Researcher: The target is an ArsR/SmtB family metalloregulator transcription factor from Mycolicibacter.

Target sequence: MSRDEAERIAKLFKALADPTRVQLLGLLRGRPGGECGYDMTGPLGISQPSVSYHVKVLHEAGLVTRERRGSWVFYRICEERLAEIRRVAGLTSPGTTT

Starting antibody Fv, with VH and VL each numbered sequentially: VH: EVQLQESGPSLVKPSQTLSLTCSVTGDSISRYSWSWIRKFPGNKLEYMGYISYYGITKYHPSLKSRISITRDTSKNQHYLQLSSVTTEDTATYYCANWNLEYWGEGTLVTVSA VL: DIVLTQSPATLSVTPGDSVSLSCRASQSVDPMLHWYQQKSHESPRLLIKYANMLMSGIPSRFSGSGSGTDFTLSINSVETEDFGMYFCQQRLFEIHTFGGGTKLEIK

Predicted starting complex, target first:
């Protein structure tokens, strides 16, 4: 693994090193068409500014994409980047081989 | 597709605890936050409260002392308990997801002596 | 305390008419204003979320508009299956609230 690749991967893991961001990604996995930030506040038990902060961190790391639809902003998981994290960390069931 | 079904007694006596079950099929309840809503005679809707994706509960202030929403992920069910009921609690009770996109069929509960 | 006031309480129309239903909030609920239909003996069905986003499977004769405190549900050319109750709902504040409803009935 190149140094540049290692640095990119490290940024992905740093973005996930927060319980709220782990929970936020779990919420978005249940919503493949995306979710408005306002609809995340109740399920996560946090304020709108906190949602905005955490989605920004995830977006800057490439773990979520955002789309403006009129006055709304929708966020979706970047499944490609999650798959990259799973591959590097070996996040599969113990004793399971592909 | 996600489907919800309420179950429980249709008649409850005043001062007793109303207990309802929402059974969910088509997905794991651990992926969602879950709400209870009731409709009074006269077509008035009241949002009762929810249990979040991570188990945080929030309740309507007028019900806060009498309501409990819980879940059992192993049974794929969530529950409503409303204590010390009166005839004013007679309503059709619905379970739904948090953003109210999926609703159960509703169950009428009558509170009378 | 977010109060949603729906008007009119009852709207009597002939199929083919176009109608508008009003929902007024006591303070801004942007963008978290949603519309539900409830027919007799059925559960509520989500028609529109975020004021103007039509849900999949809902006929295109339904549309939503408005912002801030004033919102409208429009039905172009009402069909017989459209009669029933219509509720607005806000989800901006942690405890959701509903409007009192508008009954759409055949004239």
């Amino acid at each position: 693994m190149s140094r540049d690749e290692a640095e990119r991967i490290a940024k992905l893991f740093k973005a996930l090193a927060d319980p709220t961001r782990v929970q936020l990604l779990g919420l978005l996995r249940g919503r493949p068409g995306g979710e408005c930030g306002y609809d995340m506040t109740g399920p996560l038990g946090i304020s709108q500014p906190s949602v905005s902060y955490h989605v920004k961190v995830l977006h800057e790391a490439g773990l979520v994409t955002r789309e403006r639809r009129g006055s709304w902003v929708f966020y979706r998981i970047c499944e490609e980047r999650l798959a990259e994290i799973r591959r590097v960390a070996g996040l599969t069931s113990p004793g399971t081989t592909t | 597709e996600v489907q919800l079904q309420e179950s429980g007694p249709s008649l409850v006596k005043p001062s007793q605890t109303l207990s309802l079950t929402c059974s969910v099929t088509g997905d794991s309840i651990s992926r969602y936050s879950w709400s209870w809503i009731r409709k009074f005679p006269g077509n008035k809707l009241e949002y009762m409260g929810y249990i979040s994706y991570y188990g945080i509960t929030k309740y309507h202030p007028s019900l806060k002392s009498r309501i409990s929403i819980t879940r059992d992920t192993s049974k794929n069910q969530h529950y409503l308990q409303l204590s010390s009921v009166t005839t004013e609690d007679t309503a059709t009770y619905y379970c739904a997801n948090w953003n109210l996109e999926y609703w159960g069929e509703g169950t009428l509960v009558t509170v009378s002596a | 305390d977010i109060v949603l006031t729906q008007s009119p309480a009852t709207l009597s129309v002939t199929p083919g008419d176009s109608v508008s239903l009003s929902c007024r909030a006591s303070q801004s609920v942007d963008p978290m204003l949603h519309w539900y239909q409830q027919k007799s003996h059925e559960s509520p069905r989500l028609l529109i979320k975020y004021a103007n986003m039509l849900m999949s499977g809902i006929p295109s004769r339904f549309s939503g508009s408005g912002s801030g405190t004033d919102f409208t549900l429009s039905i172009n050319s009402v069909e017989t299956e459209d009669f029933g109750m219509y509720f607005c709902q806000q989800r901006l504040f942690e405890i959701h609230t509903f409007g009192g409803g508008t009954k759409l009935e055949i004239k």

Modeller: All structures and binding outcomes here are computed predictions, not measurements.

Researcher: What is the expected affinity change for VH p.Ile56Leu?

Modeller: A predicted increase. In CDR-H2, Ile56 only grazes target Leu44 and Gly45, while leucine also brushes Gly42 and Pro43. Nearby, VH Tyr54 gains hydrogen bonds to the backbone of target Pro43 and Leu44. Moving the side chain's branch point outward may let the loop settle better. This becomes the best design so far.

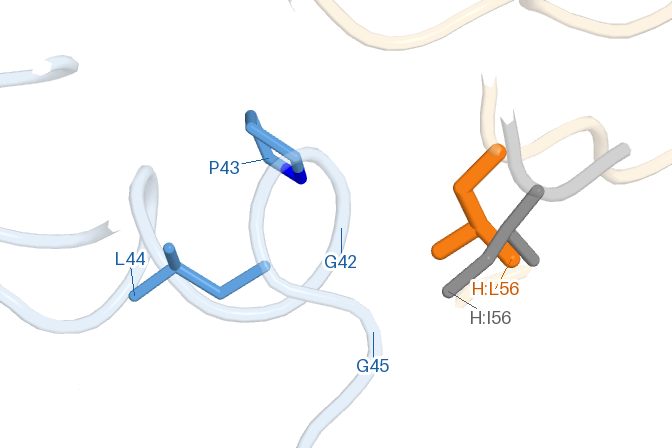
VH p.Ile56Leu beside target Gly42, Pro43, Leu44 and Gly45, with the old side chain gray, the new one orange and target residues blue. Each close-up shows one of several predicted models, with close polar atoms joined by dashes; the description keeps to bonds found in a majority of the models.

Researcher: Is VH p.Ser33Arg + p.Tyr50Leu + p.Asn99Leu + p.Glu101Arg likely to make the binder stickier?

Modeller: No, likely far less sticky, and no reliable complex emerges. Before, Ser33 rests on target Pro43, Tyr50 touches and hydrogen-bonds to Gly42, Asn99 skims Arg31, Glu35 and Asp39, and Glu101 forms a salt bridge with Arg31. Reversing that charge could cause repulsion, but no single change can be blamed.

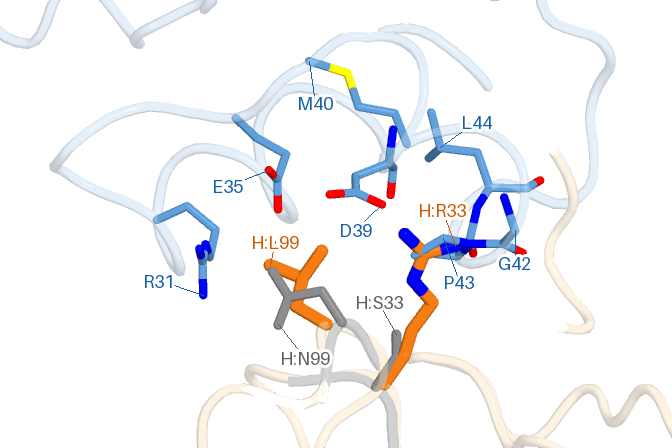
VH p.Asn99Leu and p.Ser33Arg, laid onto the earlier pose, with target Arg31, Glu35, Asp39 and Pro43.

Researcher: Would VH p.Tyr53Leu + VL p.Glu94Lys make the binder better?

Modeller: Probably, and by a large margin. VH Tyr53 lies against target Gln23, Gly26 and Leu27 and bonds to the Gln23 backbone. Leucine keeps only Leu27, a natural hydrophobic partner. VH Tyr54 trades its earlier hydrogen bonds for the Gln23 backbone, and VH Ser52 picks up the Pro43 backbone. VL position 94 has no lasting contact either way. The smaller leucine may help CDR-H2 fit, though neither change is tested alone. Both carry forward.

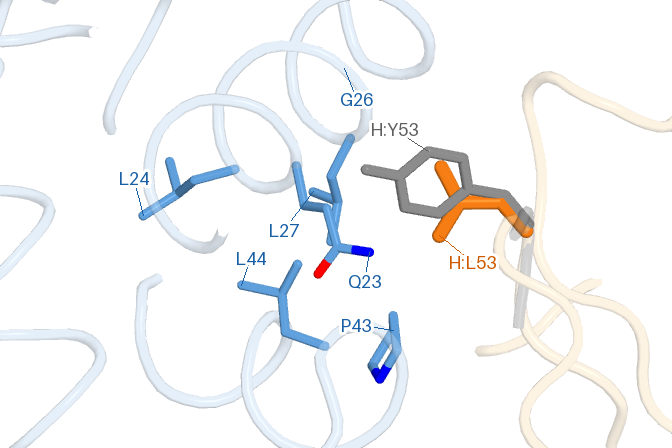
VH p.Tyr53Leu with target Gln23, Gly26, Leu27 and Pro43.

Researcher: Characterise the effect of VH p.Tyr50Gly + p.Asn99Trp + VL p.Pro31Trp + p.Leu92Ile.

Modeller: Unfavourable: predicted binding suffers. VH Trp99 keeps asparagine's bond to target Glu35 and spreads from Leu27 to Pro43. VL Ile92 stays on target Tyr38 and adds Trp72, while VL Trp31 leaves both for Arg69. However, VH Gly50 gives up target Gly42, and VH Ser52 loses Pro43 as the binder shifts. The new contacts apparently cannot make up for the old fit.

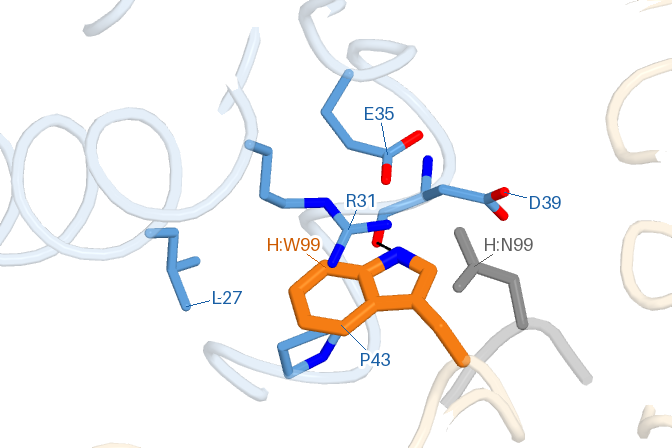
VH p.Asn99Trp with target Leu27, Arg31, Glu35, Asp39 and Pro43.

Researcher: What happens to affinity with VH p.Tyr54Asn?

Modeller: It is predicted to fall. Tyr54 nestles against target Gln23 and Leu44 and bonds to the backbone of Gln23 and Leu27. Asparagine finds hydrogen bonds to Gln23 and Leu44 but loses the packing, and VH Tyr50 and Ser52 lose their bonds to the target backbone. The ring seems to brace the loop.

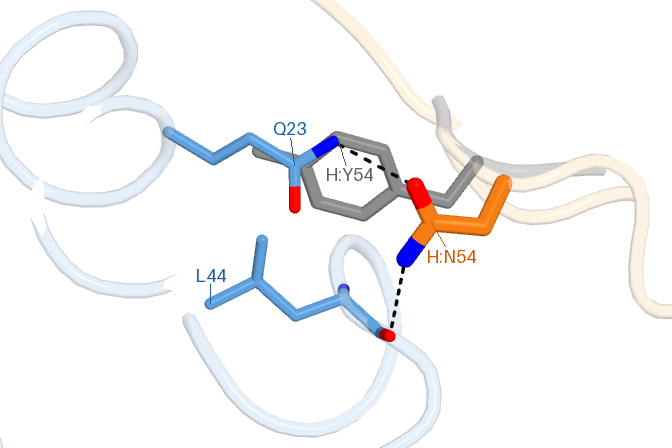
VH p.Tyr54Asn with target Gln23 and Leu44, the old binder laid onto the new pose.

Researcher: How would you tag VH p.Thr57Ala: better, worse or tie?

Modeller: Worse, by prediction. Neither residue holds a contact with the target, so direct contacts don't explain it. VH Ser52 loses its bond to target Pro43 and VH Tyr54 comes off Leu44, suggesting that threonine supports the shape of CDR-H2.

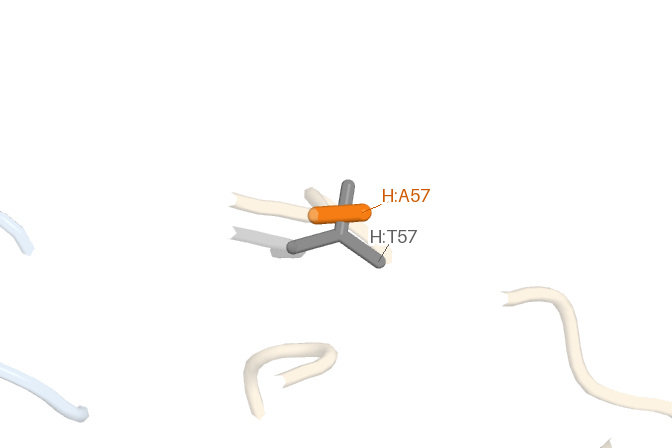
VH p.Thr57Ala, with no target residue close enough to draw.

Researcher: What affinity change is expected for VH p.Tyr32Gln + p.Leu53Met + p.Tyr54Trp + p.Leu56Lys?

Modeller: A predicted decrease. Met53 still meets target Leu27, and Trp54 covers Gln23 and Leu44 but lacks tyrosine's hydrogen bonds. Gln32 loosens the contact with target Gly30, Lys56 loses leucine's light touch, and VH Ser52 parts from Pro43. Greasy bulk at 53 and 54 seems insufficient in this combination.

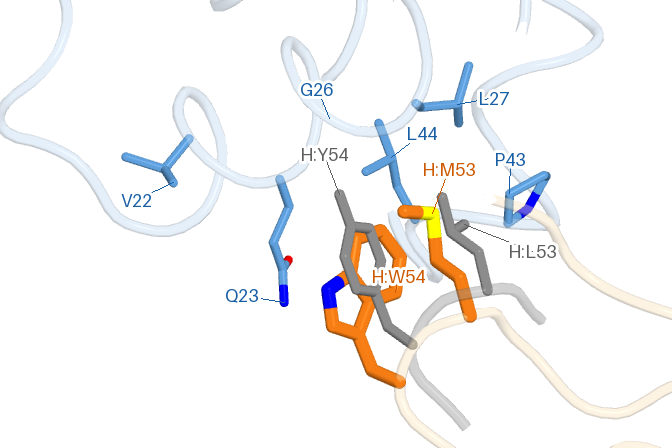
VH p.Tyr54Trp and p.Leu53Met with target Gln23, Leu27, Pro43 and Leu44.

Researcher: Is the binder likely to be stickier with VH p.Ser52Asn + VL p.His96Arg?

Modeller: No, likely much less sticky. VH Asn52 loses serine's packing and hydrogen bond at target Pro43. VL Arg96 just reaches target Tyr38, where histidine has no stable contact. The binder moves, gaining VL contacts but pulling VH Leu53 off target Leu27. Either larger side chain could be responsible.

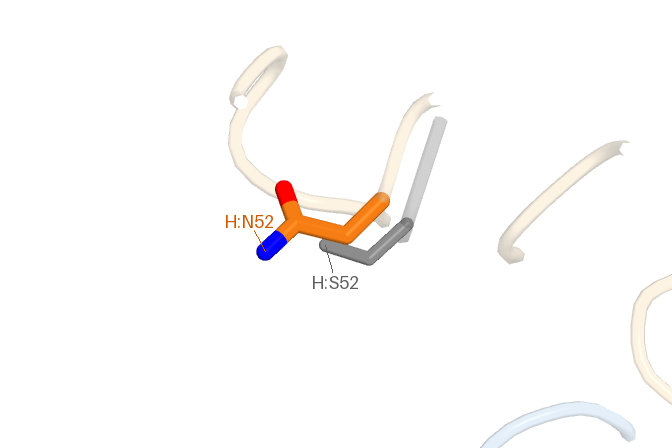
VH p.Ser52Asn, the old binder laid onto the new pose, with no target residue close enough to draw.

Researcher: Would VH p.Tyr32Arg + VL p.Pro31Thr improve the binder?

Modeller: Probably not; it looks about unchanged. VH Arg32 swaps tyrosine's packing on target Gly30 for a position near the like-charged target Arg31. VL Thr31 drops proline's contact with target Tyr38 but keeps Trp72 and hydrogen-bonds to it. A loss and a gain may cancel. The best design so far stays.

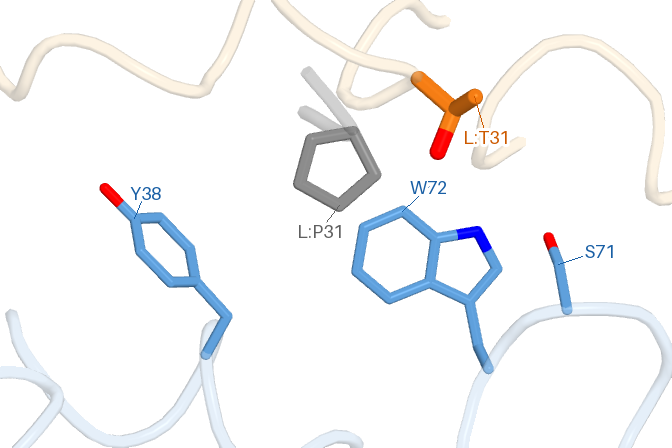
VL p.Pro31Thr with target Tyr38, Ser71 and Trp72.

Researcher: Characterise VH p.Arg31His + p.Tyr50Glu + p.Tyr54Asn + VL p.Arg91Gly.

Modeller: Strongly unfavourable for predicted binding. VH His31 removes a positive charge near target Arg29, which should help. But VH Glu50 abandons target Gly42, VH Asn54 retains only a bond to Gln23, and VL Gly91 deletes the salt bridge to Asp39. VL Lys49 pairs with that aspartate instead, apparently too little to offset so many losses.

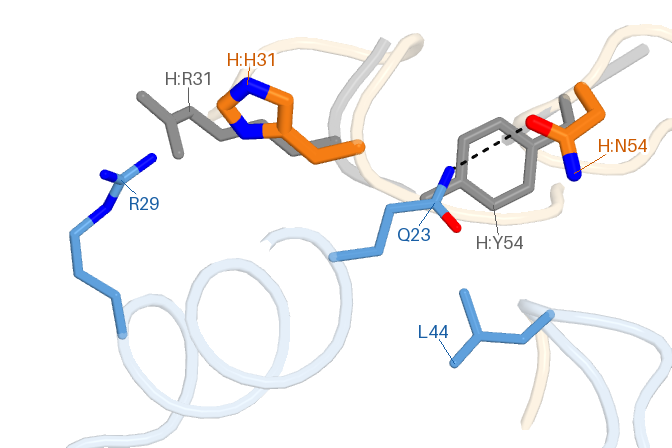
VH p.Tyr54Asn and p.Arg31His with target Gln23, Arg29 and Leu44, the old binder laid onto the new pose.

Researcher: What happens to affinity with VH p.Leu53Glu + p.Leu56Gly + p.Trp98Phe + VL p.Asn52Thr?

Modeller: Predicted affinity falls steeply, leaving no trustworthy binding arrangement. Beforehand, VH Trp98 in CDR-H3 covers target Gly42 and Pro43 and bonds to the Asp39 backbone, which phenylalanine's ring cannot do. Glutamate at VH 53 would put charge against target Leu27, glycine removes the light contacts of VH Leu56, and VL Asn52's bond to target Trp72 is at risk. Their shares cannot be separated.

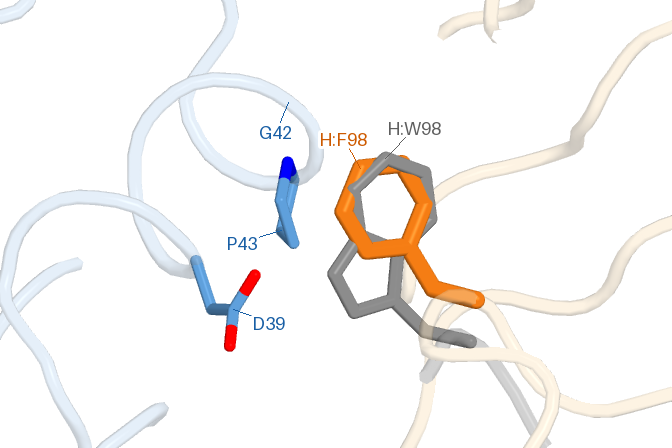
VH p.Trp98Phe with target Asp39, Gly42 and Pro43.

Researcher: Better, worse or tie for VH p.Glu101Asp + VL p.Asp30Ser + p.Pro31Thr + p.Leu92Val?

Modeller: Better, as modelled. The shorter VH Asp101 keeps the salt bridge to target Arg31, and VH Asn99 now packs against that arginine too. VL Val92 retains target Tyr38, VL Thr31 leaves Tyr38 and only skims Trp72, and VL position 30 stays out of contact. A snugger fit around the arginine is plausible but unproven. All four changes join the best design so far.

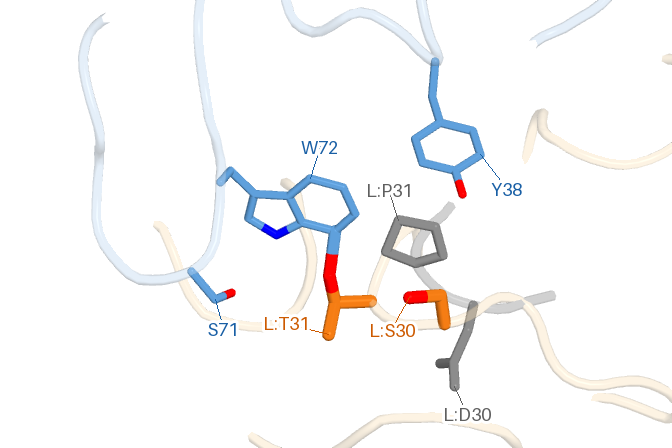
VL p.Pro31Thr and p.Asp30Ser with target Tyr38, Ser71 and Trp72.

Researcher: What is the expected affinity change for VH p.Tyr54Ser?

Modeller: A large predicted decrease. Serine hardly reaches target Gln23 and Leu44, losing tyrosine's packing and backbone bond. VH Leu53 gains contacts, but VH Ser52 leaves target Pro43 and VH Tyr32 leaves Gly30. As with asparagine, a small polar residue seems unable to replace the ring.

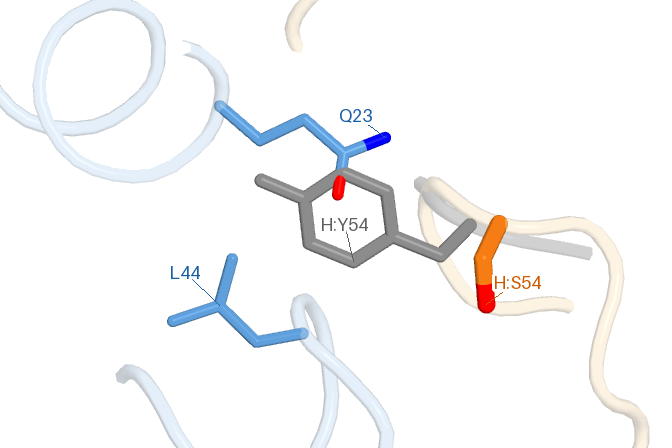
VH p.Tyr54Ser with target Gln23 and Leu44, the old binder laid onto the new pose.

Researcher: Is VH p.Ser52Ala + p.Leu56Ile + VL p.Thr31Asn + p.Tyr50Lys likely to add stickiness?

Modeller: No, it is likely far less sticky, and the binder shifts. VL Tyr50 in CDR-L2 spans target Cys36, Asp39, Trp72 and Phe74; lysine salt-bridges Asp39 but packs only against Trp72. VH Ala52 lacks the hydroxyl that bonds to target Pro43, and VH Ile56 merely brushes Gly45. VL Asn31 gains a bond to target Ser71 and firmer contact with Trp72, probably outweighed by the losses.

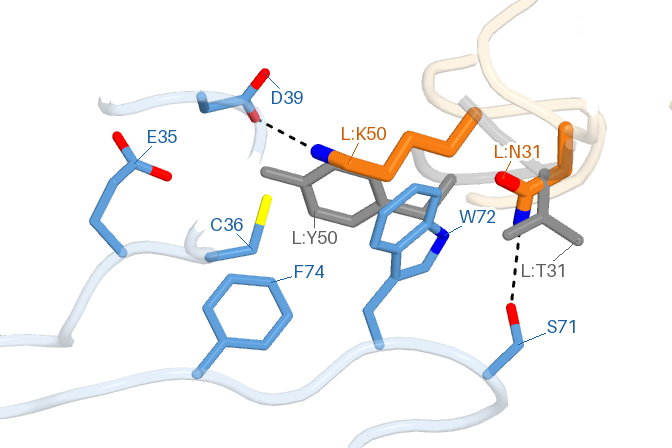
VL p.Tyr50Lys and p.Thr31Asn with target Cys36, Asp39, Ser71, Trp72 and Phe74.

Researcher: Would VH p.Ser52Asn + p.Tyr54Asn make the binder better?

Modeller: Probably not; it looks worse. Asn52 touches target Pro43 without serine's hydrogen bond, Asn54 bonds to Gln23 without tyrosine's packing, and VH Tyr50 loses its bond to Gly42. Each asparagine seems to do only half the job.

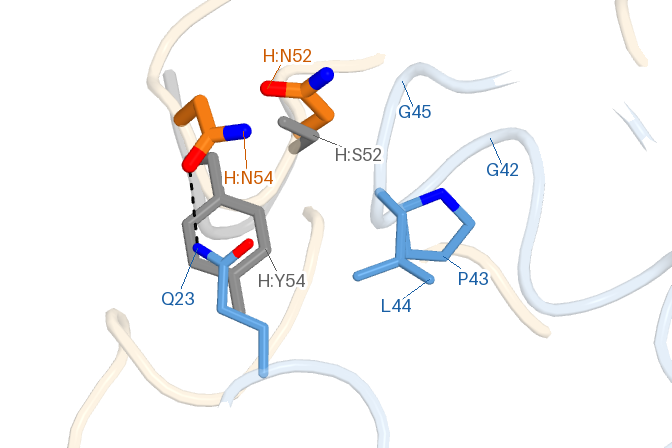
VH p.Tyr54Asn and p.Ser52Asn with target Gln23, Gly42, Pro43 and Leu44, the old binder laid onto the new pose.

Researcher: Which design is best overall?

Modeller: The mutant carrying VH p.Tyr53Leu + p.Ile56Leu + p.Glu101Asp + VL p.Asp30Ser + p.Pro31Thr + p.Leu92Val + p.Glu94Lys. It has a confidently modelled interface and is predicted to bind far better than the start.

Its sequence: VH: EVQLQESGPSLVKPSQTLSLTCSVTGDSISRYSWSWIRKFPGNKLEYMGYISLYGLTKYHPSLKSRISITRDTSKNQHYLQLSSVTTEDTATYYCANWNLDYWGEGTLVTVSA VL: DIVLTQSPATLSVTPGDSVSLSCRASQSVSTMLHWYQQKSHESPRLLIKYANMLMSGIPSRFSGSGSGTDFTLSINSVETEDFGMYFCQQRVFKIHTFGGGTKLEIK

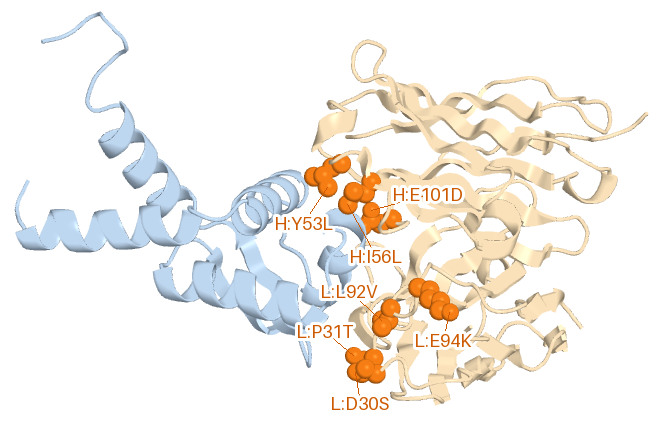
The final complex, target pale blue and binder pale orange, with side chains that differ from the start as orange spheres.

Researcher: What does this target want from a binder?

Modeller: The predictions favour a close fit of CDR-H2 along target Gln23, Leu27 and Gly42 to Leu44. That means tyrosines at VH 50 and 54 for both packing and backbone hydrogen bonds, leucines at 53 and 56, a small hydroxyl at 52 and threonine at 57. The bond from VH Ser52 to target Pro43 disappears in every losing mutant with a reliable pose.

They also favour keeping VH Trp98 over target Gly42 and Pro43, VL Tyr50 against Trp72 and Phe74, and a modest hydrophobic residue at VL 92 on Tyr38. Opposite charges pair VH Asp101 with target Arg31 and VL Arg91 with target Asp39, although these CDR-H3 and VL preferences rest on combined changes.

The predictions argue against shrinking the contact aromatics, especially VH Tyr54, or trading their broad packing for one polar bond. Even a change away from the target can loosen the fit.